Scientist: The target is the 2Fe-2S ferredoxin-type domain of phthalate dioxygenase reductase from Burkholderia cepacia, and the binder is an antibody Fv.

Target sequence: FTVRLSRSGTSFEIPANRSILEVLRDANVRVPSSCESGTCGSCKTALCSGEADHRDMVLRDDEKGTQIMVCVSRAKSAELVLDL

Starting binder: VH: QVQLVESGGGVVRPGRSLRLSCAASGFTFSDYSMNWVRQAPGKGLEWVAYILSNGKLKYYRDSVKGRFTISRDDSKNTLYLQMNSLRTEDTAVYYCAREDKKKIRRYLSQYTLGVWGLGTTVTVSS VL: DIVMTQSPLSLSVTPGEPASISCRSSQSLLASTGLNYLDWYLQKPGHSPQLLIYLASYRDSGVPDRFSGSGSGTEYTLKISRVEAEDVGVYYCMQKMDWPLTFGQGTKLEIK

Backbone model:
């Protein structure tokens, strides 16, 4: 799936064996993260567009439409747009 | 052929409204984010507004926030700019521009204003 | 807003001679990805703008190789190695590092 950064206008291909966070960090995109397990909330990122496949243990149901844990979660749609 | 054609320009007094349209053809409109860019007579280019391909993210220049609304109707292949409370400084030729994706390297792409319309003229004068 | 400043604002060139247009930004346009978020556009007389160069140095499809772009950070240059009559128009740099997108004032290129 593809991740687009809304502020910088850059997009990334996220392969099946890598997290969003790993791809962004390899490209030197700054993303907050302290635990990377999806349990602490530190990789919570605003989701501007797309349907997330939520795999975290942190987000409430009312957050899942507008937030994603980039350390663990993936996409149900072909593209996600993040507020980065 | 890929084409963008603007319409809806005209001469209006300050405080009035206009709705601009941009008709797209020759490509799958719903796959592309779109922009409005304007040019005052004898002046340079000025970006006005942006809308994401799925319509859920919009940006505006500060001088038009609250007055202008960008929107799209993918069933009609048409981009819109609703312009309310028009001012003399809004006088310009208005272009729609398609955002084009450029692949830079294996995993990374970036976006440009690759396709431009013909422009439609808006004149706001008393 | 990121302010883009072009120089010169007007340029008159003898056909076959080189031309150089500068663009400065009020903030760095060098992203963490190593890309420079600056594009160049040409508006020929009576026409809509057209993309020439993207990300400081990449030529768009169909753009002649006499056009070249360079620079990084806050300073960027567009060069035309040998100016032709068809190159007449107004050249704009645009930053896409941050919203709002902003253009330089334009540089008008004329044939002497």

What is the site like?

Colleague: It consists mostly of strands and loops near the two ends of the target sequence. All structures and binding outcomes here are computed, not measured. Numbering is sequential along each chain, with no antibody scheme, and each variant is built on the best design so far, the template.

Scientist: True or false: heavy-chain L108I with light-chain S32G weakens predicted binding.

Colleague: False, predicted binding strengthens, and this becomes the template. The starting binder has no reliable placement. Now heavy-chain Ile108 in CDR-H3 rests against target Phe12, a natural hydrophobic pairing, and light-chain Gly32 in CDR-L1 grazes target Ala27 and Asn28. Either mutation could be responsible.

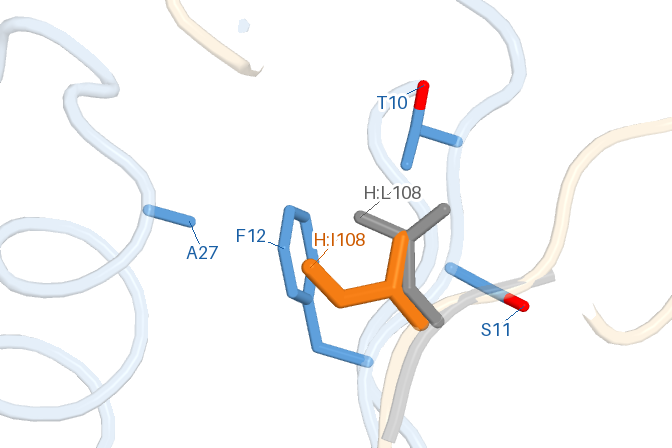
Heavy-chain L108I, with the old side chain gray, the new one orange, and target Thr10, Ser11, Phe12 and Ala27 blue. Each close-up shows one of several predicted models, with close polar atoms joined by dashes; some don't hold up in repeat predictions, and the text doesn't count them.

Scientist: Do heavy-chain R106P and Y107R give better affinity than the template has?

Colleague: No, about equal predicted affinity, so the template stays. In CDR-H3, Pro106 brushes target Glu13, where arginine had no lasting contact. Heavy-chain position 107 keeps its packing and backbone hydrogen bond with that glutamate, a bond either residue can supply.

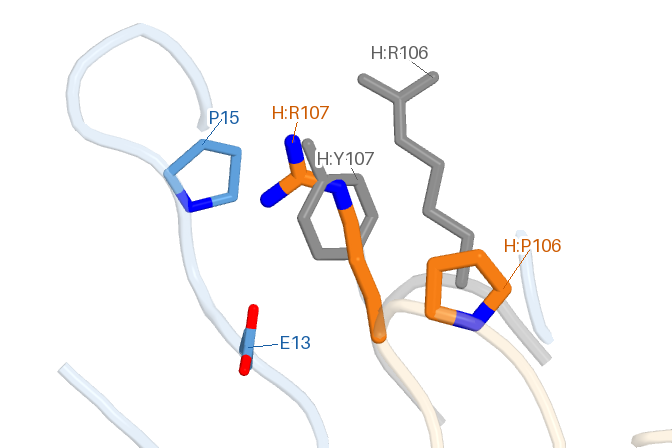
Heavy-chain R106P and Y107R beside target Glu13 and Pro15.

Scientist: What happens to affinity with heavy-chain N54D, Y107R and Q110L?

Colleague: Predicted affinity rises, and all three carry forward. Heavy-chain position 54 in CDR-H2 still hydrogen-bonds to target Ser49, and 107 keeps its contacts. Position 110 in CDR-H3 trades a hydrogen bond to the target's Ser8 backbone for light contact with Gly9 and Thr10. These contacts don't explain the gain.

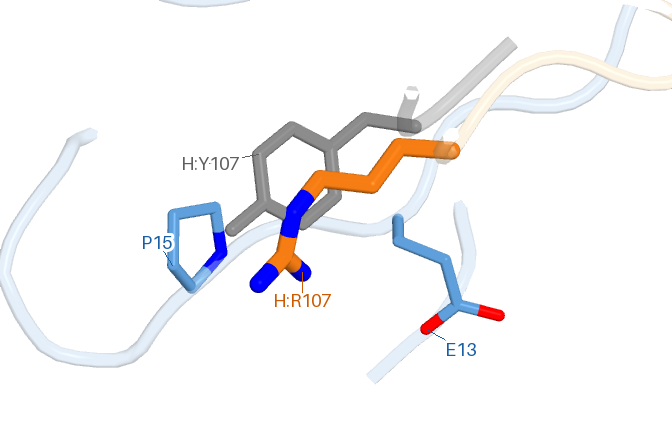
Heavy-chain Y107R with target Glu13 and Pro15.

Scientist: Tell me what heavy-chain D54Q, Y59D and S109K do to affinity.

Colleague: They lower it sharply in the prediction, leaving no dependable placement. In the template, CDR-H2 Asp54 and Tyr59 hydrogen-bond to target Ser49 and Ser6, respectively, while CDR-H3 Ser109 pairs backbones with target Ser11. Disturbing any of these might account for it.

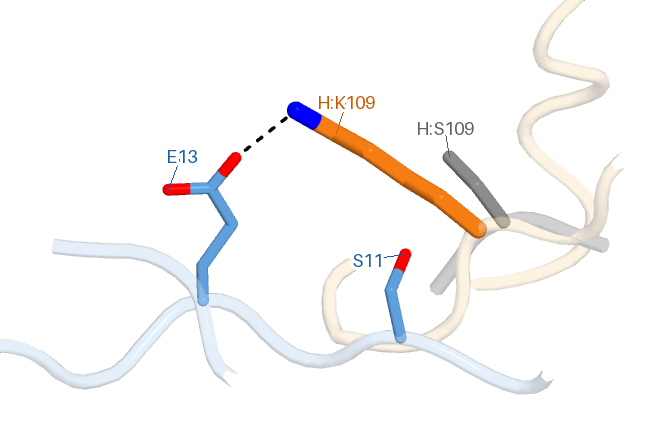
Heavy-chain S109K near target Ser11 and Glu13.

Scientist: With heavy-chain S33Q and D54H, would you call the binder stronger or weaker?

Colleague: Far weaker, as modelled, and its position becomes uncertain. Ser33 in CDR-H1 had skimmed target Arg4, and heavy-chain Asp54 had bonded to target Ser49. Both replacements are larger, so crowding is possible.

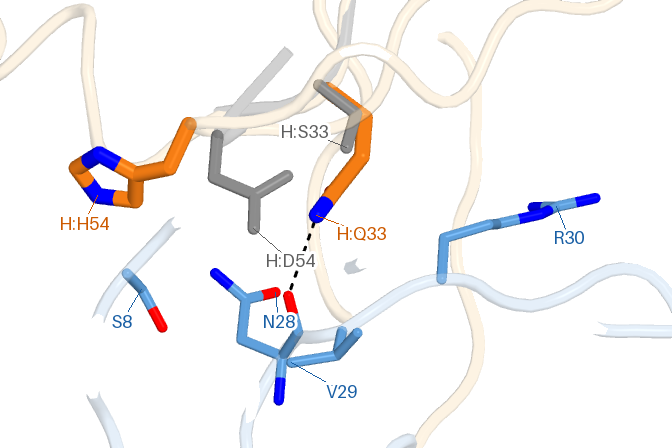
Heavy-chain S33Q and D54H, with the old binder overlaid on the new pose, near target Ser8, Asn28, Val29 and Arg30.

Scientist: Does it bind better with light-chain Y37L and D60Y?

Colleague: Yes, it is predicted to, and this becomes the template. In CDR-L1, Tyr37 lay against target Ser8 and hydrogen-bonded to target Thr10, whereas leucine only grazes that serine. Position 60 in CDR-L2 has no stable contact either way. However, light-chain Thr33 now meets target Phe12, so the loop may settle more favorably.

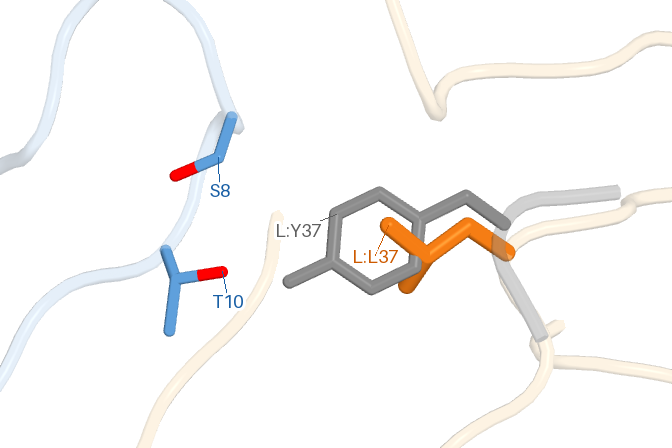
Light-chain Y37L beside target Ser8 and Thr10.

Scientist: True or false: heavy-chain R107H, S109T and Y111Q weaken predicted binding.

Colleague: True, predicted binding is far weaker, with no trustworthy docking. In the current template, heavy-chain Arg107 forms a salt bridge with target Glu13 and leans on target Pro15. Tyr111 in CDR-H3 covers target Arg4, Gly9 and Ser11, hydrogen-bonding to the last. Losing the charge or the broad ring could matter, as could branching at heavy-chain 109, where the backbones pair.

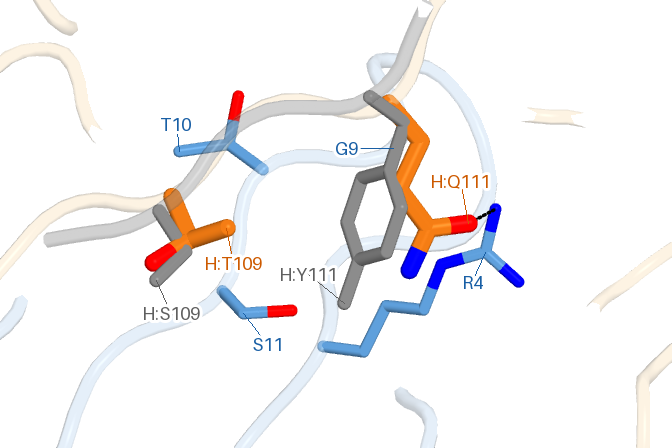
Heavy-chain Y111Q and S109T with target Arg4, Gly9, Thr10 and Ser11.

Scientist: Do heavy-chain K56R and light-chain Y58N improve on the template's affinity?

Colleague: No, computed affinity is poorer. In CDR-H2, Arg56 presses against target Ser49, where lysine only brushed that residue and Cys48. Light-chain position 58 in CDR-L2 engages nothing consistently before or after. Other heavy-chain contacts are gained, so the contacts leave the decline unexplained.

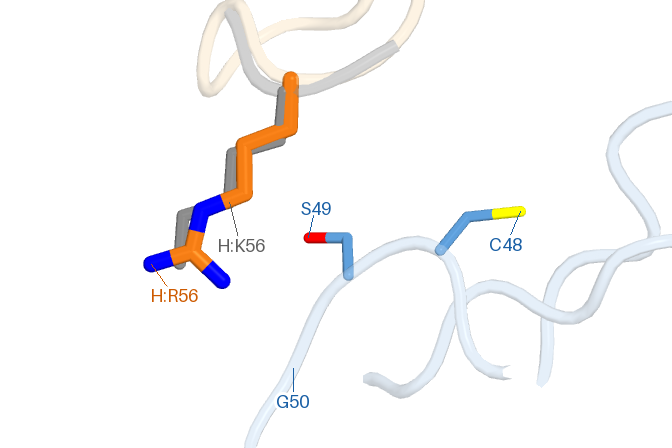
Heavy-chain K56R near target Cys48, Ser49 and Gly50.

Scientist: What happens when heavy-chain L52E and D54A are introduced?

Colleague: Predicted affinity falls. Leu52 in CDR-H2 had nestled against target Val81. Glutamate instead hydrogen-bonds to target Ser49 and sits near target Glu79, which probably repels it. Heavy-chain Ala54 cannot keep aspartate's bond to that serine, and heavy-chain Tyr50 loses its bond to target Arg4.

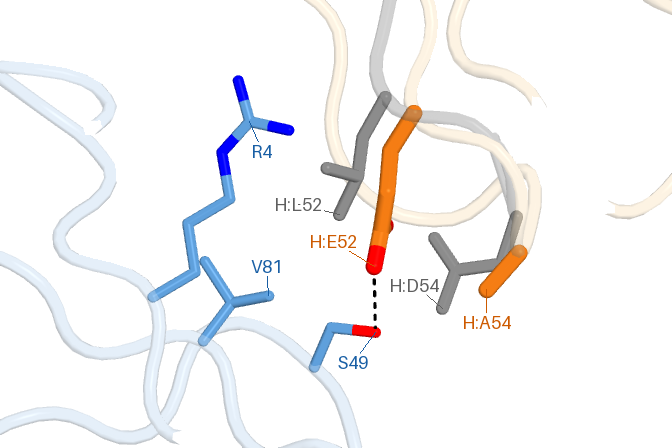
Heavy-chain L52E and D54A with target Arg4, Ser49 and Val81.

Scientist: Tell me what heavy-chain Y50D, R107K and S109T do.

Colleague: They greatly lower expected affinity, and no convincing complex forms. In CDR-H2, Asp50 may be too short to replace tyrosine's hydrogen bond to target Arg4, despite its complementary charge. The other mutations alter residues that pair with the target's Glu13 and Ser11 backbone. S109T has now appeared in two large losses, though never alone.

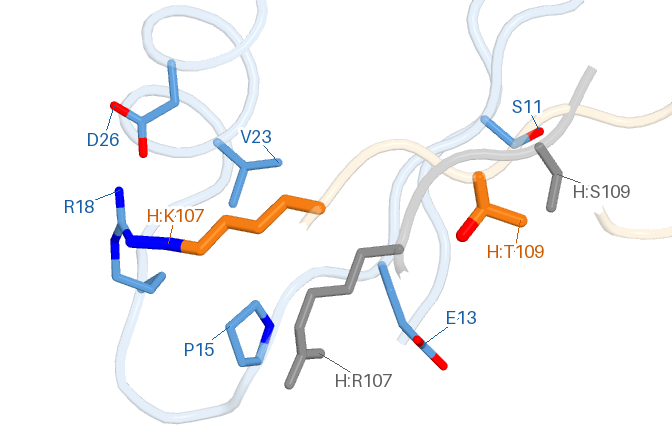
Heavy-chain R107K and S109T with target residues including Ser11, Glu13 and Pro15.

Scientist: Would light-chain G32Y and T33I make a stronger or weaker binder?

Colleague: Neither; predicted binding is comparable, so the template stays. Light-chain Tyr32 replaces glycine's backbone bond to target Asn28 with broad packing and hydrogen bonds to target Ser8 and Thr10. Light-chain Ile33 keeps target Phe12 and adds Ala27. But the heavy chain loses its Leu52 packing and Arg107 salt bridge, perhaps cancelling those gains.

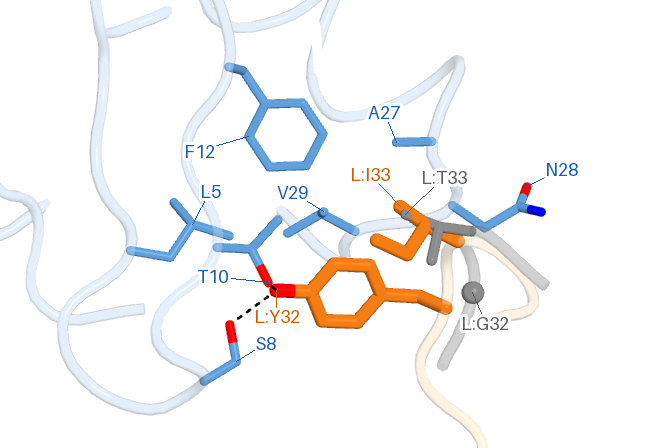
Light-chain G32Y and T33I among target residues including Ser8, Thr10, Phe12, Ala27 and Asn28.

Scientist: Does it bind better with heavy-chain Y111M plus light-chain G32N and W99Q?

Colleague: No, far worse by prediction, without a settled placement. Trp99 in CDR-L3 had bonded to the target's Ser6 backbone and lain against Arg7. Its ring goes, along with that of heavy-chain Tyr111 and the flexible glycine bonded to target Asn28. Their effects can't be separated.

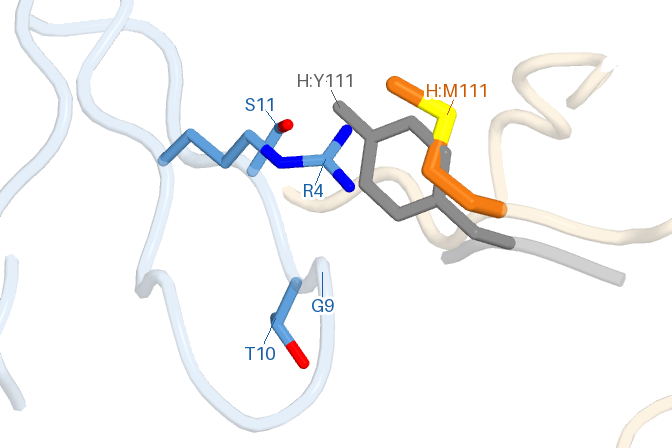
Heavy-chain Y111M beside target Arg4, Gly9, Thr10 and Ser11.

Scientist: True or false: heavy-chain S53Y and K103R weaken predicted binding.

Colleague: False, the modelled binding is stronger, and both join the template. Ser53 in CDR-H2 had no regular partner, but tyrosine reaches target Glu79, resting against it and forming a hydrogen bond. Position 103 in CDR-H3 remains unengaged. The new contact is a plausible cause, though neither mutation is tested alone.

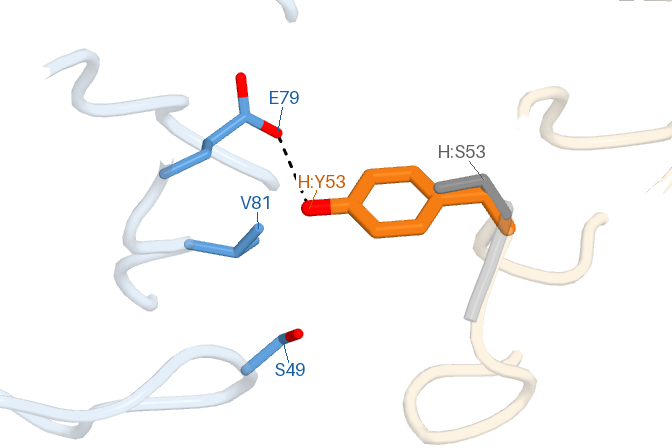
Heavy-chain S53Y with target Ser49, Glu79 and Val81.

Scientist: Do heavy-chain Y59S and light-chain K96Q give better affinity than this template?

Colleague: No, much poorer predicted affinity. Heavy-chain Ser59 loses tyrosine's hydrogen bond to target Ser6, and light-chain Trp99 loses its bond there too. Gln96 in CDR-L3 skims target Arg7 through Gly9, where lysine skimmed Ser8. Gains elsewhere apparently cannot replace the hold on target Ser6.

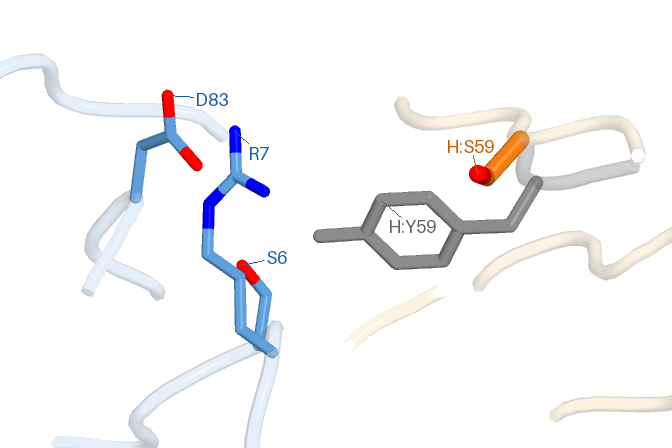
Heavy-chain Y59S near target Ser6, Arg7 and Asp83.

Scientist: What happens with heavy-chain Y59V and Y111D plus light-chain G32K?

Colleague: Computed affinity falls steeply, and the binder cannot be placed reliably. Valine lacks the hydroxyl to bond with target Ser6, aspartate lacks the ring that covered target Arg4, Gly9 and Ser11, and lysine adds charge where glycine met target Asn28. Any of these might contribute.

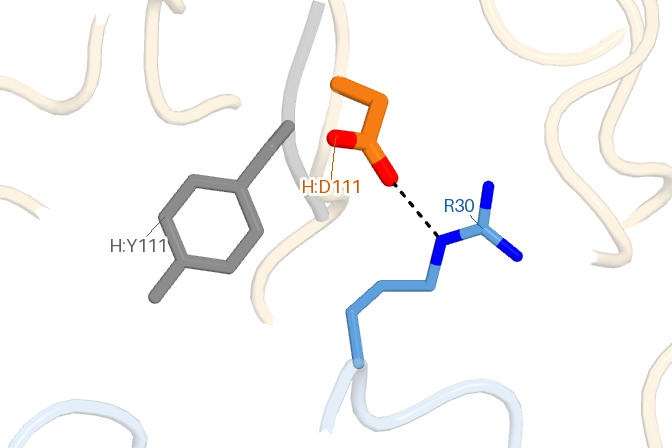
Heavy-chain Y111D near target Arg30, with the old binder overlaid on the new pose.

Scientist: Tell me what heavy-chain Y53H, K56R and R107G do to affinity.

Colleague: They lower it in the prediction. Heavy-chain His53 keeps the hydrogen bond to target Glu79 but loses the packing, and position 56 remains in slight contact around target Cys48. Heavy-chain Gly107 keeps the backbone bond to target Glu13 without arginine's salt bridge or packing. The hydrogen bonds alone seem insufficient.

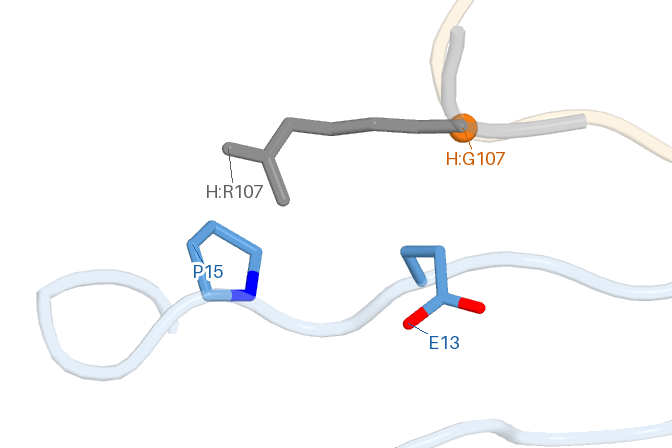
Heavy-chain R107G beside target Glu13 and Pro15.

Scientist: Would you call it stronger or weaker with heavy-chain Y59Q, L110H and Y111A?

Colleague: Much weaker, as predicted. Heavy-chain His110 extends beyond leucine's contact with target Thr10 to Arg4, Ser8, Gly9 and Ser11, seemingly filling in as heavy-chain Ala111 disengages. Meanwhile, heavy-chain Gln59 merely brushes target Ser6, heavy-chain Arg107 lets go of target Glu13, and heavy-chain Lys101 approaches the like-charged target Arg4. CDR-H3 may have slipped out of alignment.

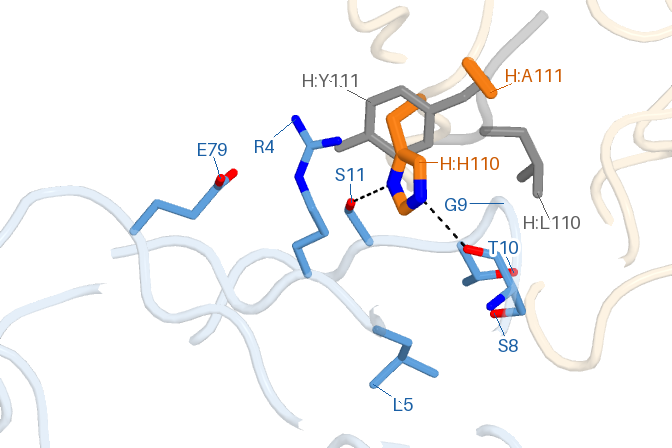
Heavy-chain L110H and Y111A with target residues including Arg4, Ser8, Gly9, Thr10 and Ser11.

Scientist: Does it bind better with heavy-chain R103N and light-chain M97E?

Colleague: No, predicted binding is about the same, and neither is kept. Heavy-chain position 103 still lacks a partner. Glu97 in CDR-L3 grazes target Arg7 and Ser8 as methionine did, forming no salt bridge.

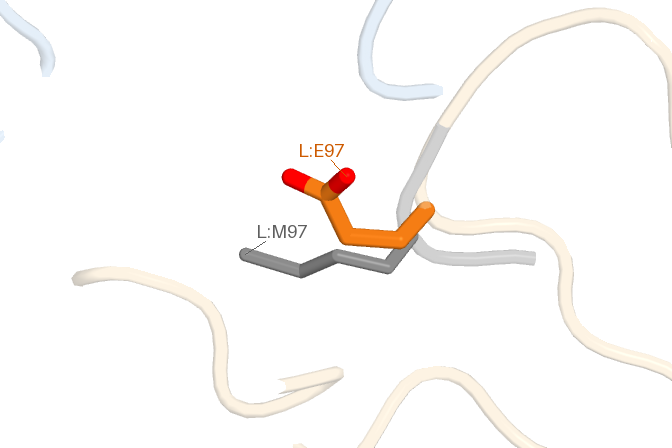
Light-chain M97E, with no target residue close enough to draw.

Scientist: True or false: heavy-chain D54N and R107Y weaken predicted binding.

Colleague: True, it is predicted to weaken. Both restore starting residues, and their hydrogen bonds to target Ser49 and Glu13 survive. But tyrosine gives up the salt bridge and the contact with target Pro15, while heavy-chain Leu52 leaves target Val81. Those losses may explain the decline.

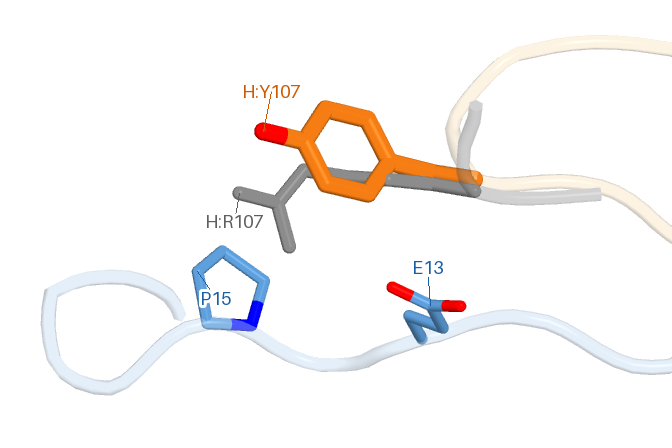
Heavy-chain R107Y with target Glu13 and Pro15.

Scientist: Which design is best overall?

Colleague: The one carrying heavy-chain S53Y, N54D, K103R, Y107R, L108I and Q110L with light-chain S32G, Y37L and D60Y. Its predicted binding is far better than the starting design's, though confidence in the interface is moderate.

Its sequence: VH: QVQLVESGGGVVRPGRSLRLSCAASGFTFSDYSMNWVRQAPGKGLEWVAYILYDGKLKYYRDSVKGRFTISRDDSKNTLYLQMNSLRTEDTAVYYCAREDKKRIRRRISLYTLGVWGLGTTVTVSS VL: DIVMTQSPLSLSVTPGEPASISCRSSQSLLAGTGLNLLDWYLQKPGHSPQLLIYLASYRYSGVPDRFSGSGSGTEYTLKISRVEAEDVGVYYCMQKMDWPLTFGQGTKLEIK

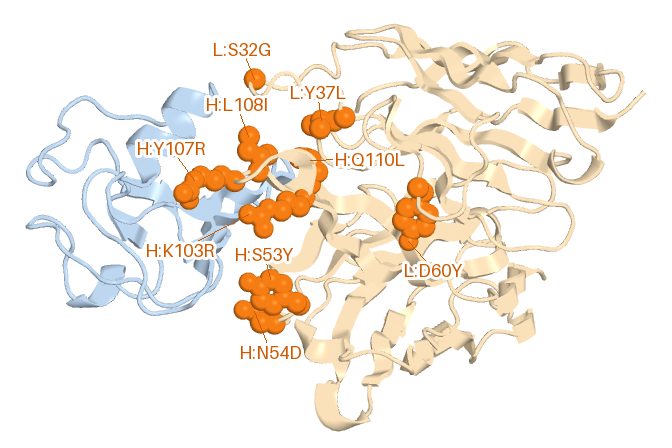
The final complex, with the target pale blue, the binder pale orange, and side chains that differ from the start as orange spheres.

Scientist: So what does this target want from a binder?

Colleague: The predictions favor a CDR-H3 that pairs backbones with target Ser11 and Glu13 through heavy-chain Ser109 and Arg107, the arginine adding a salt bridge. Hydrophobic heavy-chain Ile108 and Leu110 meet target Phe12 and Thr10, while aromatic heavy-chain Tyr111 covers target Arg4, Gly9 and Ser11. That target arginine also takes a salt bridge from heavy-chain Glu99 and a hydrogen bond from heavy-chain Tyr50.

In CDR-H2, they favor hydrophobic Leu52 against target Val81, Asp54 bonding to target Ser49, and tyrosines at 53 and 59 reaching target Glu79 and Ser6. Light-chain Trp99 holds target Ser6 and Arg7, while light-chain Gly32 and Thr33 meet target Asn28 and Phe12, although a tyrosine and isoleucine pair does comparably.

They disfavor negative charge near target Glu79, and variants that strip the rings from heavy-chain 50, 59 or 111 or light-chain 99. Because the mutations come in groups, each single-position preference remains an inference.